# Fitting a nanobody to a cyclophilin-like domain

The surface this nanobody covers is a set of β-strands and their adjoining loops, mixing hydrophobic, polar and charged side chains. It belongs to a cyclophilin TM1367-like domain-containing protein from a Thermoproteota archaeon.

Target sequence: MLEGVGEYTIKMRTKSGTIKILLTRHLSPITVERLHKSVPLSGLTIKTKDLLYISVNLEGRLERPLRRLKKGQLAFSPANKSIIIALEDLDIDFPVTPLGEVIEGMEVLTSLGTGEKVVLFN

Starting nanobody: QVQLVESGGGLVQAGGSLRLSCAASGSSFSFYFVGWYRQAPGKQRELVAVIASGGSTNYADSVEGRSTISSDNAKNTVYLQLSSLKPEDTAVYYCNALLIDDERPTGLLQYWGQGTQVTVSS

Numbering runs sequentially along each chain, not by an antibody scheme. All structures here are computed, and each outcome comes from scoring a predicted interface, not from measurement. Each mutant is made from the running best and compared with it. Every substitution is in the nanobody, whose three binding loops are CDR1, CDR2 and CDR3.

## CDR1 and CDR3 against the strands

What happens when CDR3 takes threonine 106 to glutamate and leucine 108 to valine? The mutant is inferior by the score, and the starting design stays. Thr106 had a backbone hydrogen bond to target Tyr53 and touched target Phe94, while Leu108 lay against target Thr48 and Tyr53. The mutant cannot be placed with confidence. A charge beside aromatic rings, or a shorter side chain, may fit poorly.

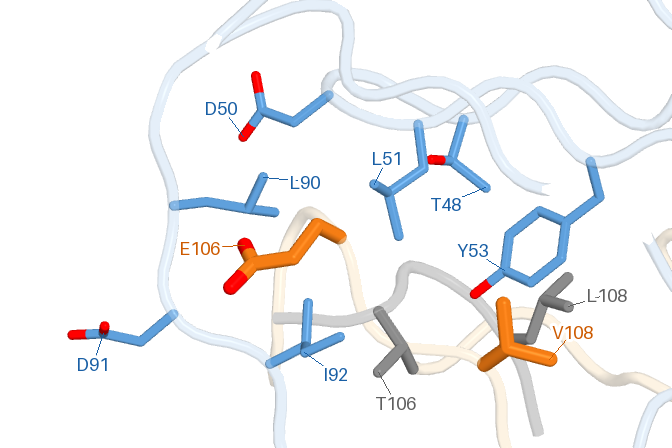
Threonine 106 to glutamate and leucine 108 to valine near target Thr48 and Tyr53, with old side chains gray, new ones orange and target residues blue. These views use one predicted model apiece and draw its polar contacts as dashes; the text follows the consensus of the predictions, so the two can differ.

How does phenylalanine 33 to leucine in CDR1 fare with leucine 98 to isoleucine in CDR3? This is a predicted gain, and the mutant becomes the running best. Leu33 keeps the ring's contacts with target Leu44 and Ile46 but gives up Ser55. Ile98 packs against target Ile46, which the leucine only grazed. Together they may fit this hydrophobic patch more closely.

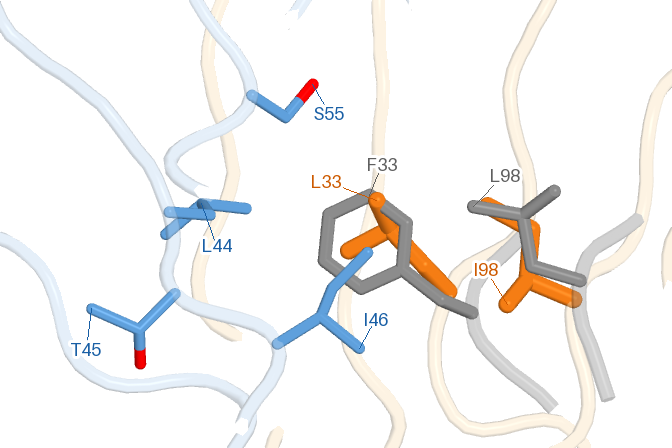
Phenylalanine 33 to leucine and leucine 98 to isoleucine, with target Leu44, Ile46 and Ser55.

What of tyrosine 32 to proline in CDR1, with threonine 106 to isoleucine? The predicted gain is large, and both are carried forward. Pro32 only brushes target Thr114, where the tyrosine packed. Ile106 retains target Tyr53 and Phe94 but loses Thr48 and Leu51. Elsewhere, nanobody Ala60 gains target Asn57, and nanobody Asp102 gains target Lys49. The contacts hardly explain so large a change; proline may stiffen CDR1, and isoleucine may suit its aromatic neighbour.

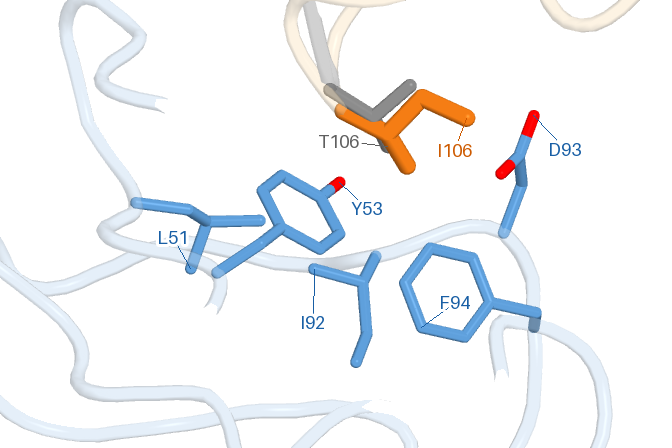
Threonine 106 to isoleucine beside target Leu51, Tyr53 and Phe94.

How does the design respond to leucine 33 to isoleucine, plus threonine 57 to asparagine in CDR2? It is inferior by the score. Ile33 keeps target Leu44 but trades Ile46 for Thr114, and Asn57 lacks the threonine's backbone hydrogen bond to target Lys117. The nanobody shifts, its framework losing contacts with target Gly60, Arg61 and Lys81. Branching nearer the backbone at 33 may make target Ile46 harder to reach.

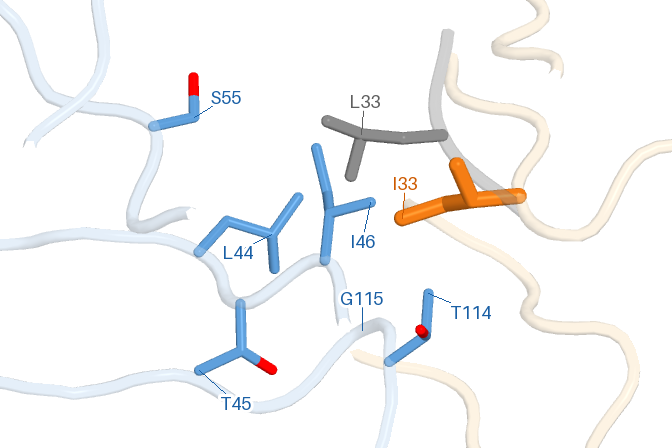
Leucine 33 to isoleucine among target Leu44, Ile46 and Thr114.

What follows from proline 32 to arginine, isoleucine 106 to tyrosine and leucine 108 to methionine? A predicted loss follows, although all three side chains find new partners. Arg32 hydrogen-bonds to the backbone of target Lys47, Tyr106 spreads over target Asp50, Leu51, Leu90 and Phe94, and Met108 adds target Ile46 and Asn80. However, the pose moves, position 106 loses its bond to target Tyr53, and Leu33 leaves target Ile46. Extra contacts need not mean a better fit.

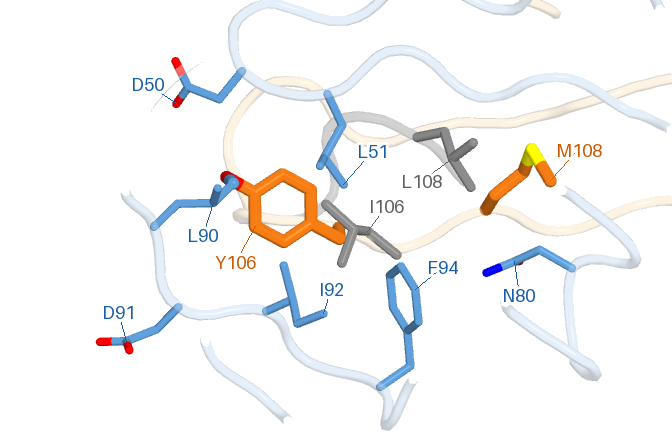
Isoleucine 106 to tyrosine and leucine 108 to methionine, with target Leu51, Asn80, Leu90 and Phe94.

## CDR2 and the outer loops

Where do valine 50 to leucine and serine 56 to tyrosine in CDR2, with glycine 107 to threonine in CDR3, leave the design? They leave it far inferior by the score, without a reliable pose. Val50 had rested on target Leu44, Ser56 had hydrogen-bonded to the backbone of target Gly115, and Gly107 had skimmed target Thr48. Each replacement is larger, so crowding is plausible.

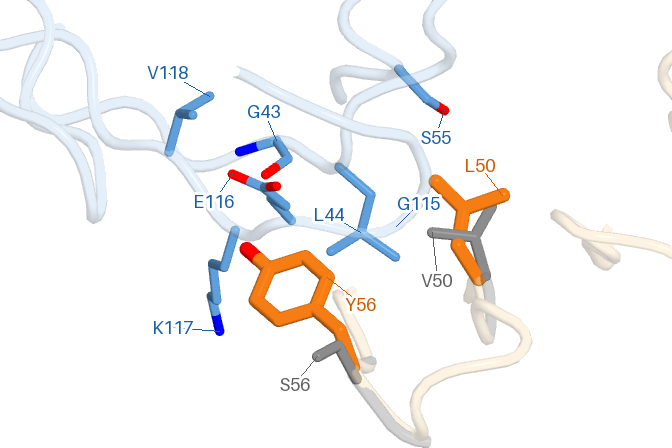
Serine 56 to tyrosine and valine 50 to leucine, laid onto the earlier pose near target Leu44 and Gly115.

And serine 56 to threonine, asparagine 58 to histidine and glycine 107 to leucine? The predicted loss is large. Thr56 lacks the hydrogen bond to target Gly115. His58, also in CDR2, keeps target Leu44 but drops the asparagine's bond to the backbone of target Ser42. Leu107 reaches target Phe94 in a shifted pose, which apparently does not make up for the lost polar contacts.

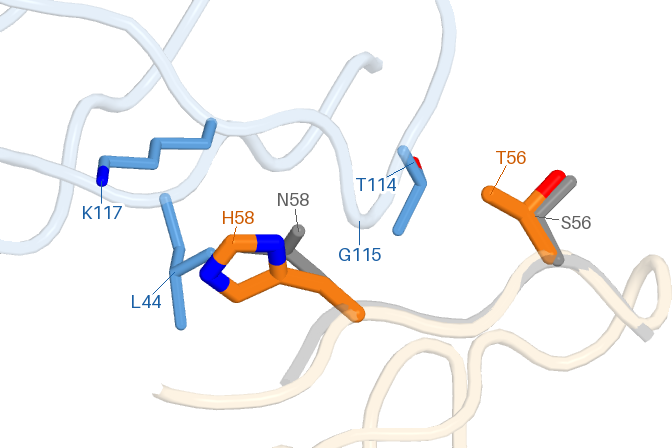
Asparagine 58 to histidine and serine 56 to threonine near target Leu44 and Gly115, with the old binder laid onto the new pose.

What comes of aspartate 102 to leucine and proline 105 to leucine, both in CDR3? By the score, the mutant is far inferior. Asp102 had hydrogen-bonded to the backbone of target Lys49, whereas Leu102 finds no lasting partner. Position 105 exchanges faint contact with target Leu90 and Asp91 for faint contact with Asp93, and the pose shifts. Leucines may offer little to this charged edge, and removing proline may loosen the loop.

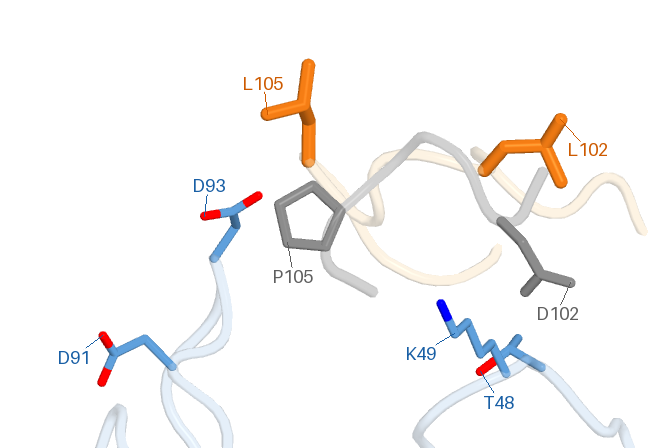
Aspartate 102 to leucine and proline 105 to leucine near target Lys49, Asp91 and Asp93.

How do leucine 33 to aspartate and proline 105 to lysine perform? They bring a large predicted loss, and no trustworthy placement emerges. Leu33 had covered target Leu44 and Ile46, where a carboxylate would probably lose water without finding a partner. Lys105 also replaces the rigid proline beside target Leu90 and Asp91, so the aspartate cannot be blamed alone.

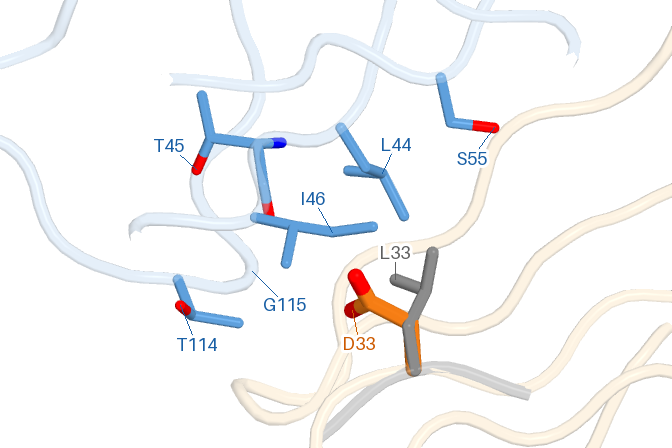
Leucine 33 to aspartate, laid onto the earlier pose beside target Leu44 and Ile46.

What is the effect of serine 56 to aspartate with isoleucine 98 to valine? The score is essentially level, and the running best stays. Val98 still packs against target Ile46, while Asp56 loses the bond to target Gly115. As the pose shifts, nanobody Val50 picks up that glycine and Leu33 gains target Thr114. The serine's bond therefore seems dispensable, at least in this combination.

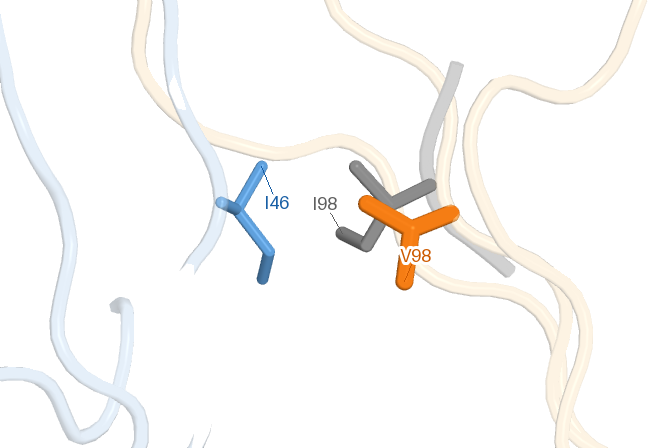
Isoleucine 98 to valine against target Ile46.

What does CDR2 make of valine 50 to methionine and alanine 52 to tyrosine? The mutant is much inferior by the score. Tyr52 keeps the alanine's contact with target Gly115 and adds Leu44, but both Met50 and Leu33 lose that target leucine. The ring may displace the side chains that covered it.

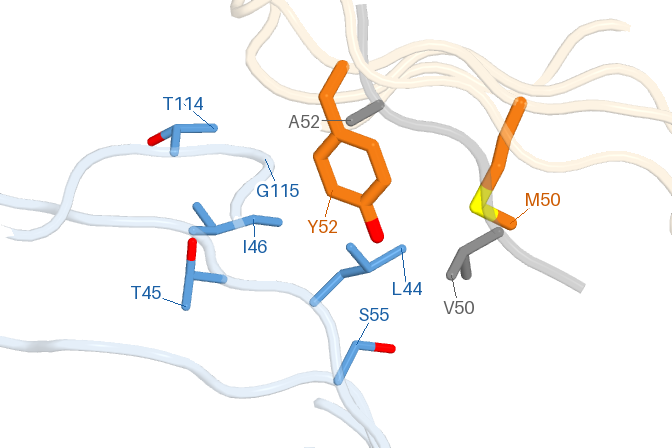
Alanine 52 to tyrosine and valine 50 to methionine around target Leu44 and Gly115.

## Around the rim of the interface

How do isoleucine 106 to leucine and glycine 107 to lysine compare with the running best? They amount to a large predicted loss. Leu106 preserves the backbone bond to target Tyr53 but leaves Phe94, which Lys107 now touches in a shifted pose. Every mutant with a side chain at 107 has fared badly, suggesting that the loop needs glycine's flexibility, though that position never changes alone.

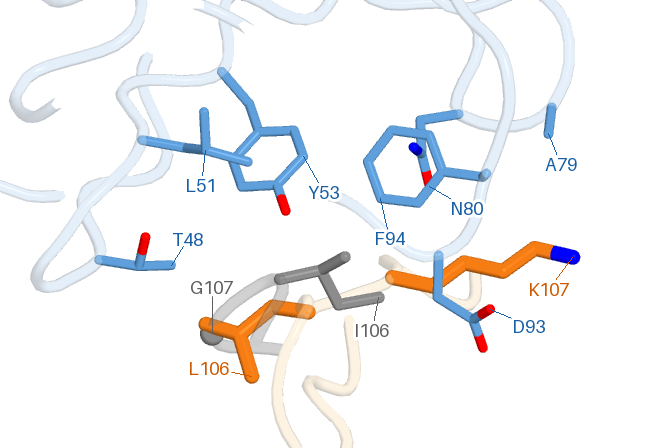
Isoleucine 106 to leucine and glycine 107 to lysine near target Thr48, Tyr53 and Phe94.

What if proline 32 to isoleucine, leucine 33 to isoleucine and proline 105 to leucine come together? The result is far inferior by the score. Ile32 merely brushes target Thr114, as the proline did, and Ile33 again trades target Ile46 for Thr114. The pose moves, with Leu105 forming a backbone bond to target Asp93 and nanobody Asp61 a salt bridge to target Lys117. These may not repay the lost packing and the rigidity of both prolines.

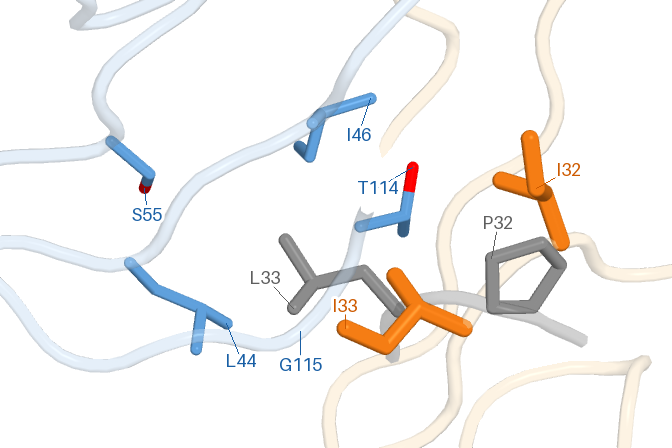
Leucine 33 to isoleucine and proline 32 to isoleucine near target Leu44, Ile46 and Thr114.

How does asparagine 58 to tryptophan fare alongside aspartate 102 to threonine and glutamine 110 to leucine in CDR3? It is far superior by the score, and all three enter the running best. Trp58 keeps the asparagine's contacts with target Ser42 and Leu44, adds Gly43, and also hydrogen-bonds to the serine's side chain. Its indole offers both a broad face and a hydrogen-bond donor. Thr102 moves from target Lys49 to Thr48, and Leu110 settles against target Ala79 and Asn80, which the glutamine only skimmed.

The pose shifts too: Pro32 reaches target Ile46, Leu33 reaches target Tyr53, and framework Tyr37 exchanges target Lys81 for Asn80. The gain cannot be assigned to one substitution.

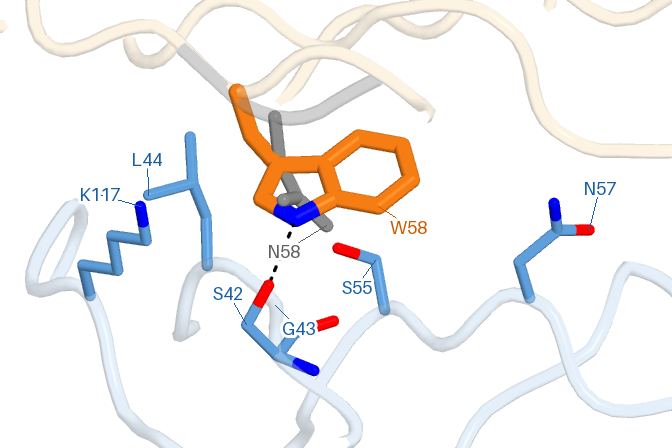
Asparagine 58 to tryptophan over target Ser42, Gly43 and Leu44.

What results from threonine 57 to tryptophan with proline 105 to asparagine? The predicted loss is large. Thr57 had grazed target Leu44, and Trp57 makes no stable contact. Pro105 had come to lie along target Asp91, Ile92 and Asp93, but Asn105 touches only Leu90. The pose shifts and Tyr37 loses contacts with target Asn80. Proline may be what shapes CDR3 to this loop.

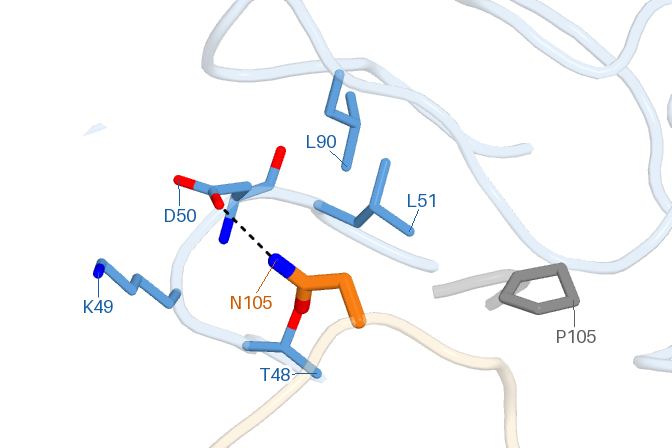
Proline 105 to asparagine near target Asp50, Leu51 and Leu90, with the old binder laid onto the new pose.

What about tryptophan 58 to aspartate, with arginine 104 to glycine in CDR3? The mutant is far inferior by the score, and its pose is uncertain. It removes the indole covering target Ser42, Gly43 and Leu44, along with the arginine's salt bridge to target Asp50 and hydrogen bond to the backbone of target Asp89. Either removal could cost an anchor.

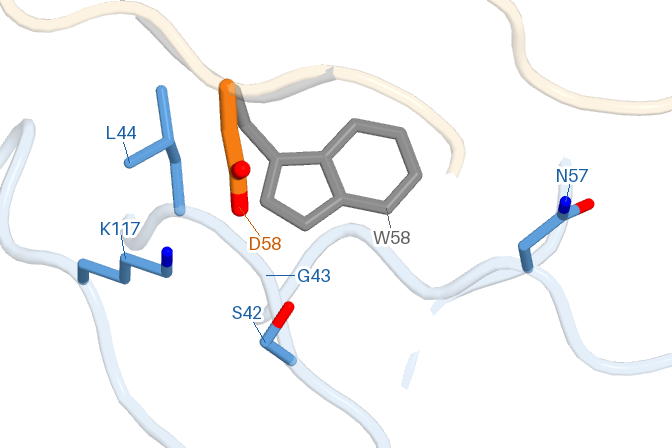
Tryptophan 58 to aspartate, laid onto the earlier pose near target Ser42, Gly43 and Leu44.

How do proline 32 to glycine and valine 50 to lysine turn out? They give a large predicted loss. Gly32 leaves target Ile46 and only grazes Thr114, while Lys50 lacks the valine's packing on target Leu44. In the shifted pose, Leu33 also loses target Ile46 and Tyr53. A looser CDR1 and a long, charged side chain probably suit this hydrophobic patch poorly.

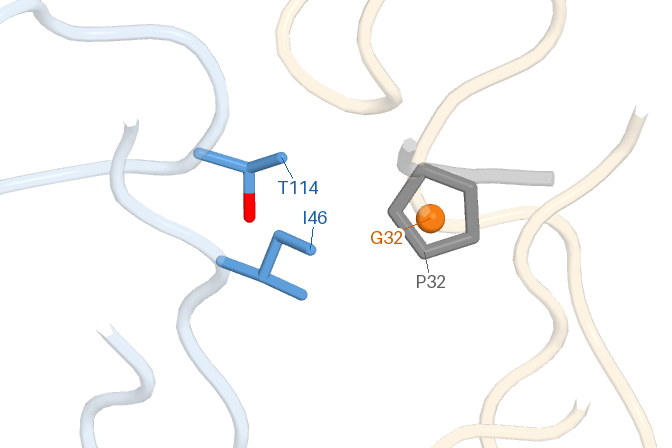
Proline 32 to glycine near target Ile46 and Thr114.

What happens with leucine 33 to phenylalanine and isoleucine 106 to threonine, both starting residues? The mutant is far inferior by the score. Phe33 keeps target Leu44 and Ile46 but exchanges Tyr53 for Ser55, and Pro32 loses target Ile46. Ile106 had packed against target Asp50 and Ile92, with backbone bonds to Asp91 and Asp93. Thr106 keeps Ile92 but turns to target Thr48 and Leu51. Losing that backbone pairing may be part of the cost.

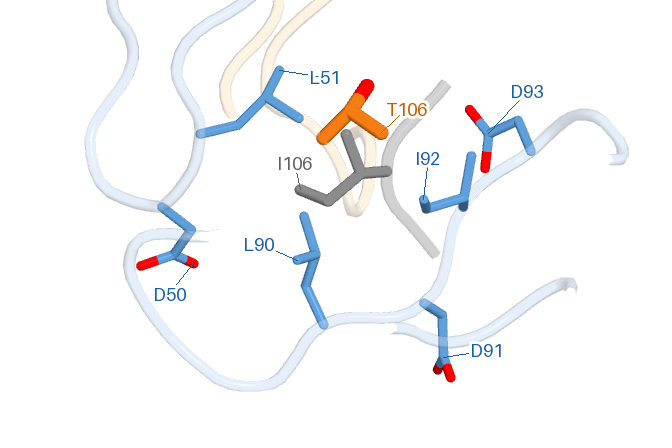
Isoleucine 106 to threonine among target Leu51, Asp91, Ile92 and Asp93.

## The whole interface

The best design overall is the mutant that introduced Trp58, Thr102 and Leu110, and it also carries Pro32, Leu33, Ile98 and Ile106. It is far superior to the start by the score and its interface is confidently predicted, though whether it really binds is unknown.

Final nanobody: QVQLVESGGGLVQAGGSLRLSCAASGSSFSFPLVGWYRQAPGKQRELVAVIASGGSTWYADSVEGRSTISSDNAKNTVYLQLSSLKPEDTAVYYCNAILIDTERPIGLLLYWGQGTQVTVSS

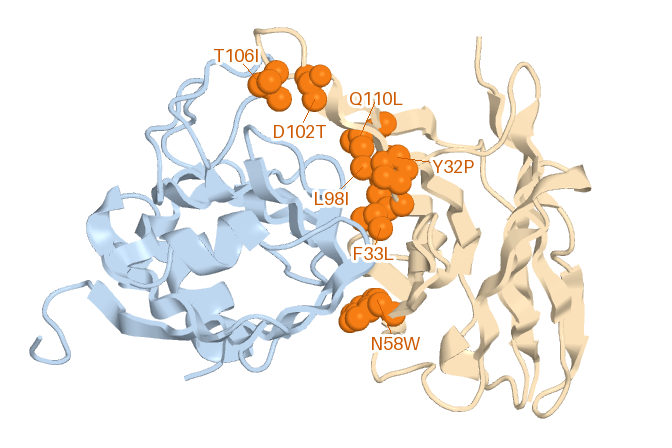
The final complex, with the target pale blue, the nanobody pale orange and side chains that differ from the start as orange spheres.

The predictions favor compact hydrophobic side chains over the target's Leu44, Ile46 and Tyr53, supplied by nanobody Pro32, Leu33, Val50, Ile98, Ile100 and Leu108. Valine also appears tolerable at 98. At one edge they favor a broad, hydrogen-bonding ring, Trp58, against target Ser42 and Gly43. At the other, Arg104 pairs with target Asp50, while Pro105 and Ile106 follow the target loop from Asp91 to Asp93. Nanobody Tyr37, Asn96, Leu110 and Trp112 surround target Asn80 with hydrogen bonds and packing.

The predictions disfavor charges facing the hydrophobic patch, added bulk at nanobody positions 50, 52 and 107, isoleucine at 33, and replacing the prolines at 32 and 105. Because every mutant combines substitutions, these preferences are inferences, and they point to a close fit over the central strands more than to extra contacts at the margins.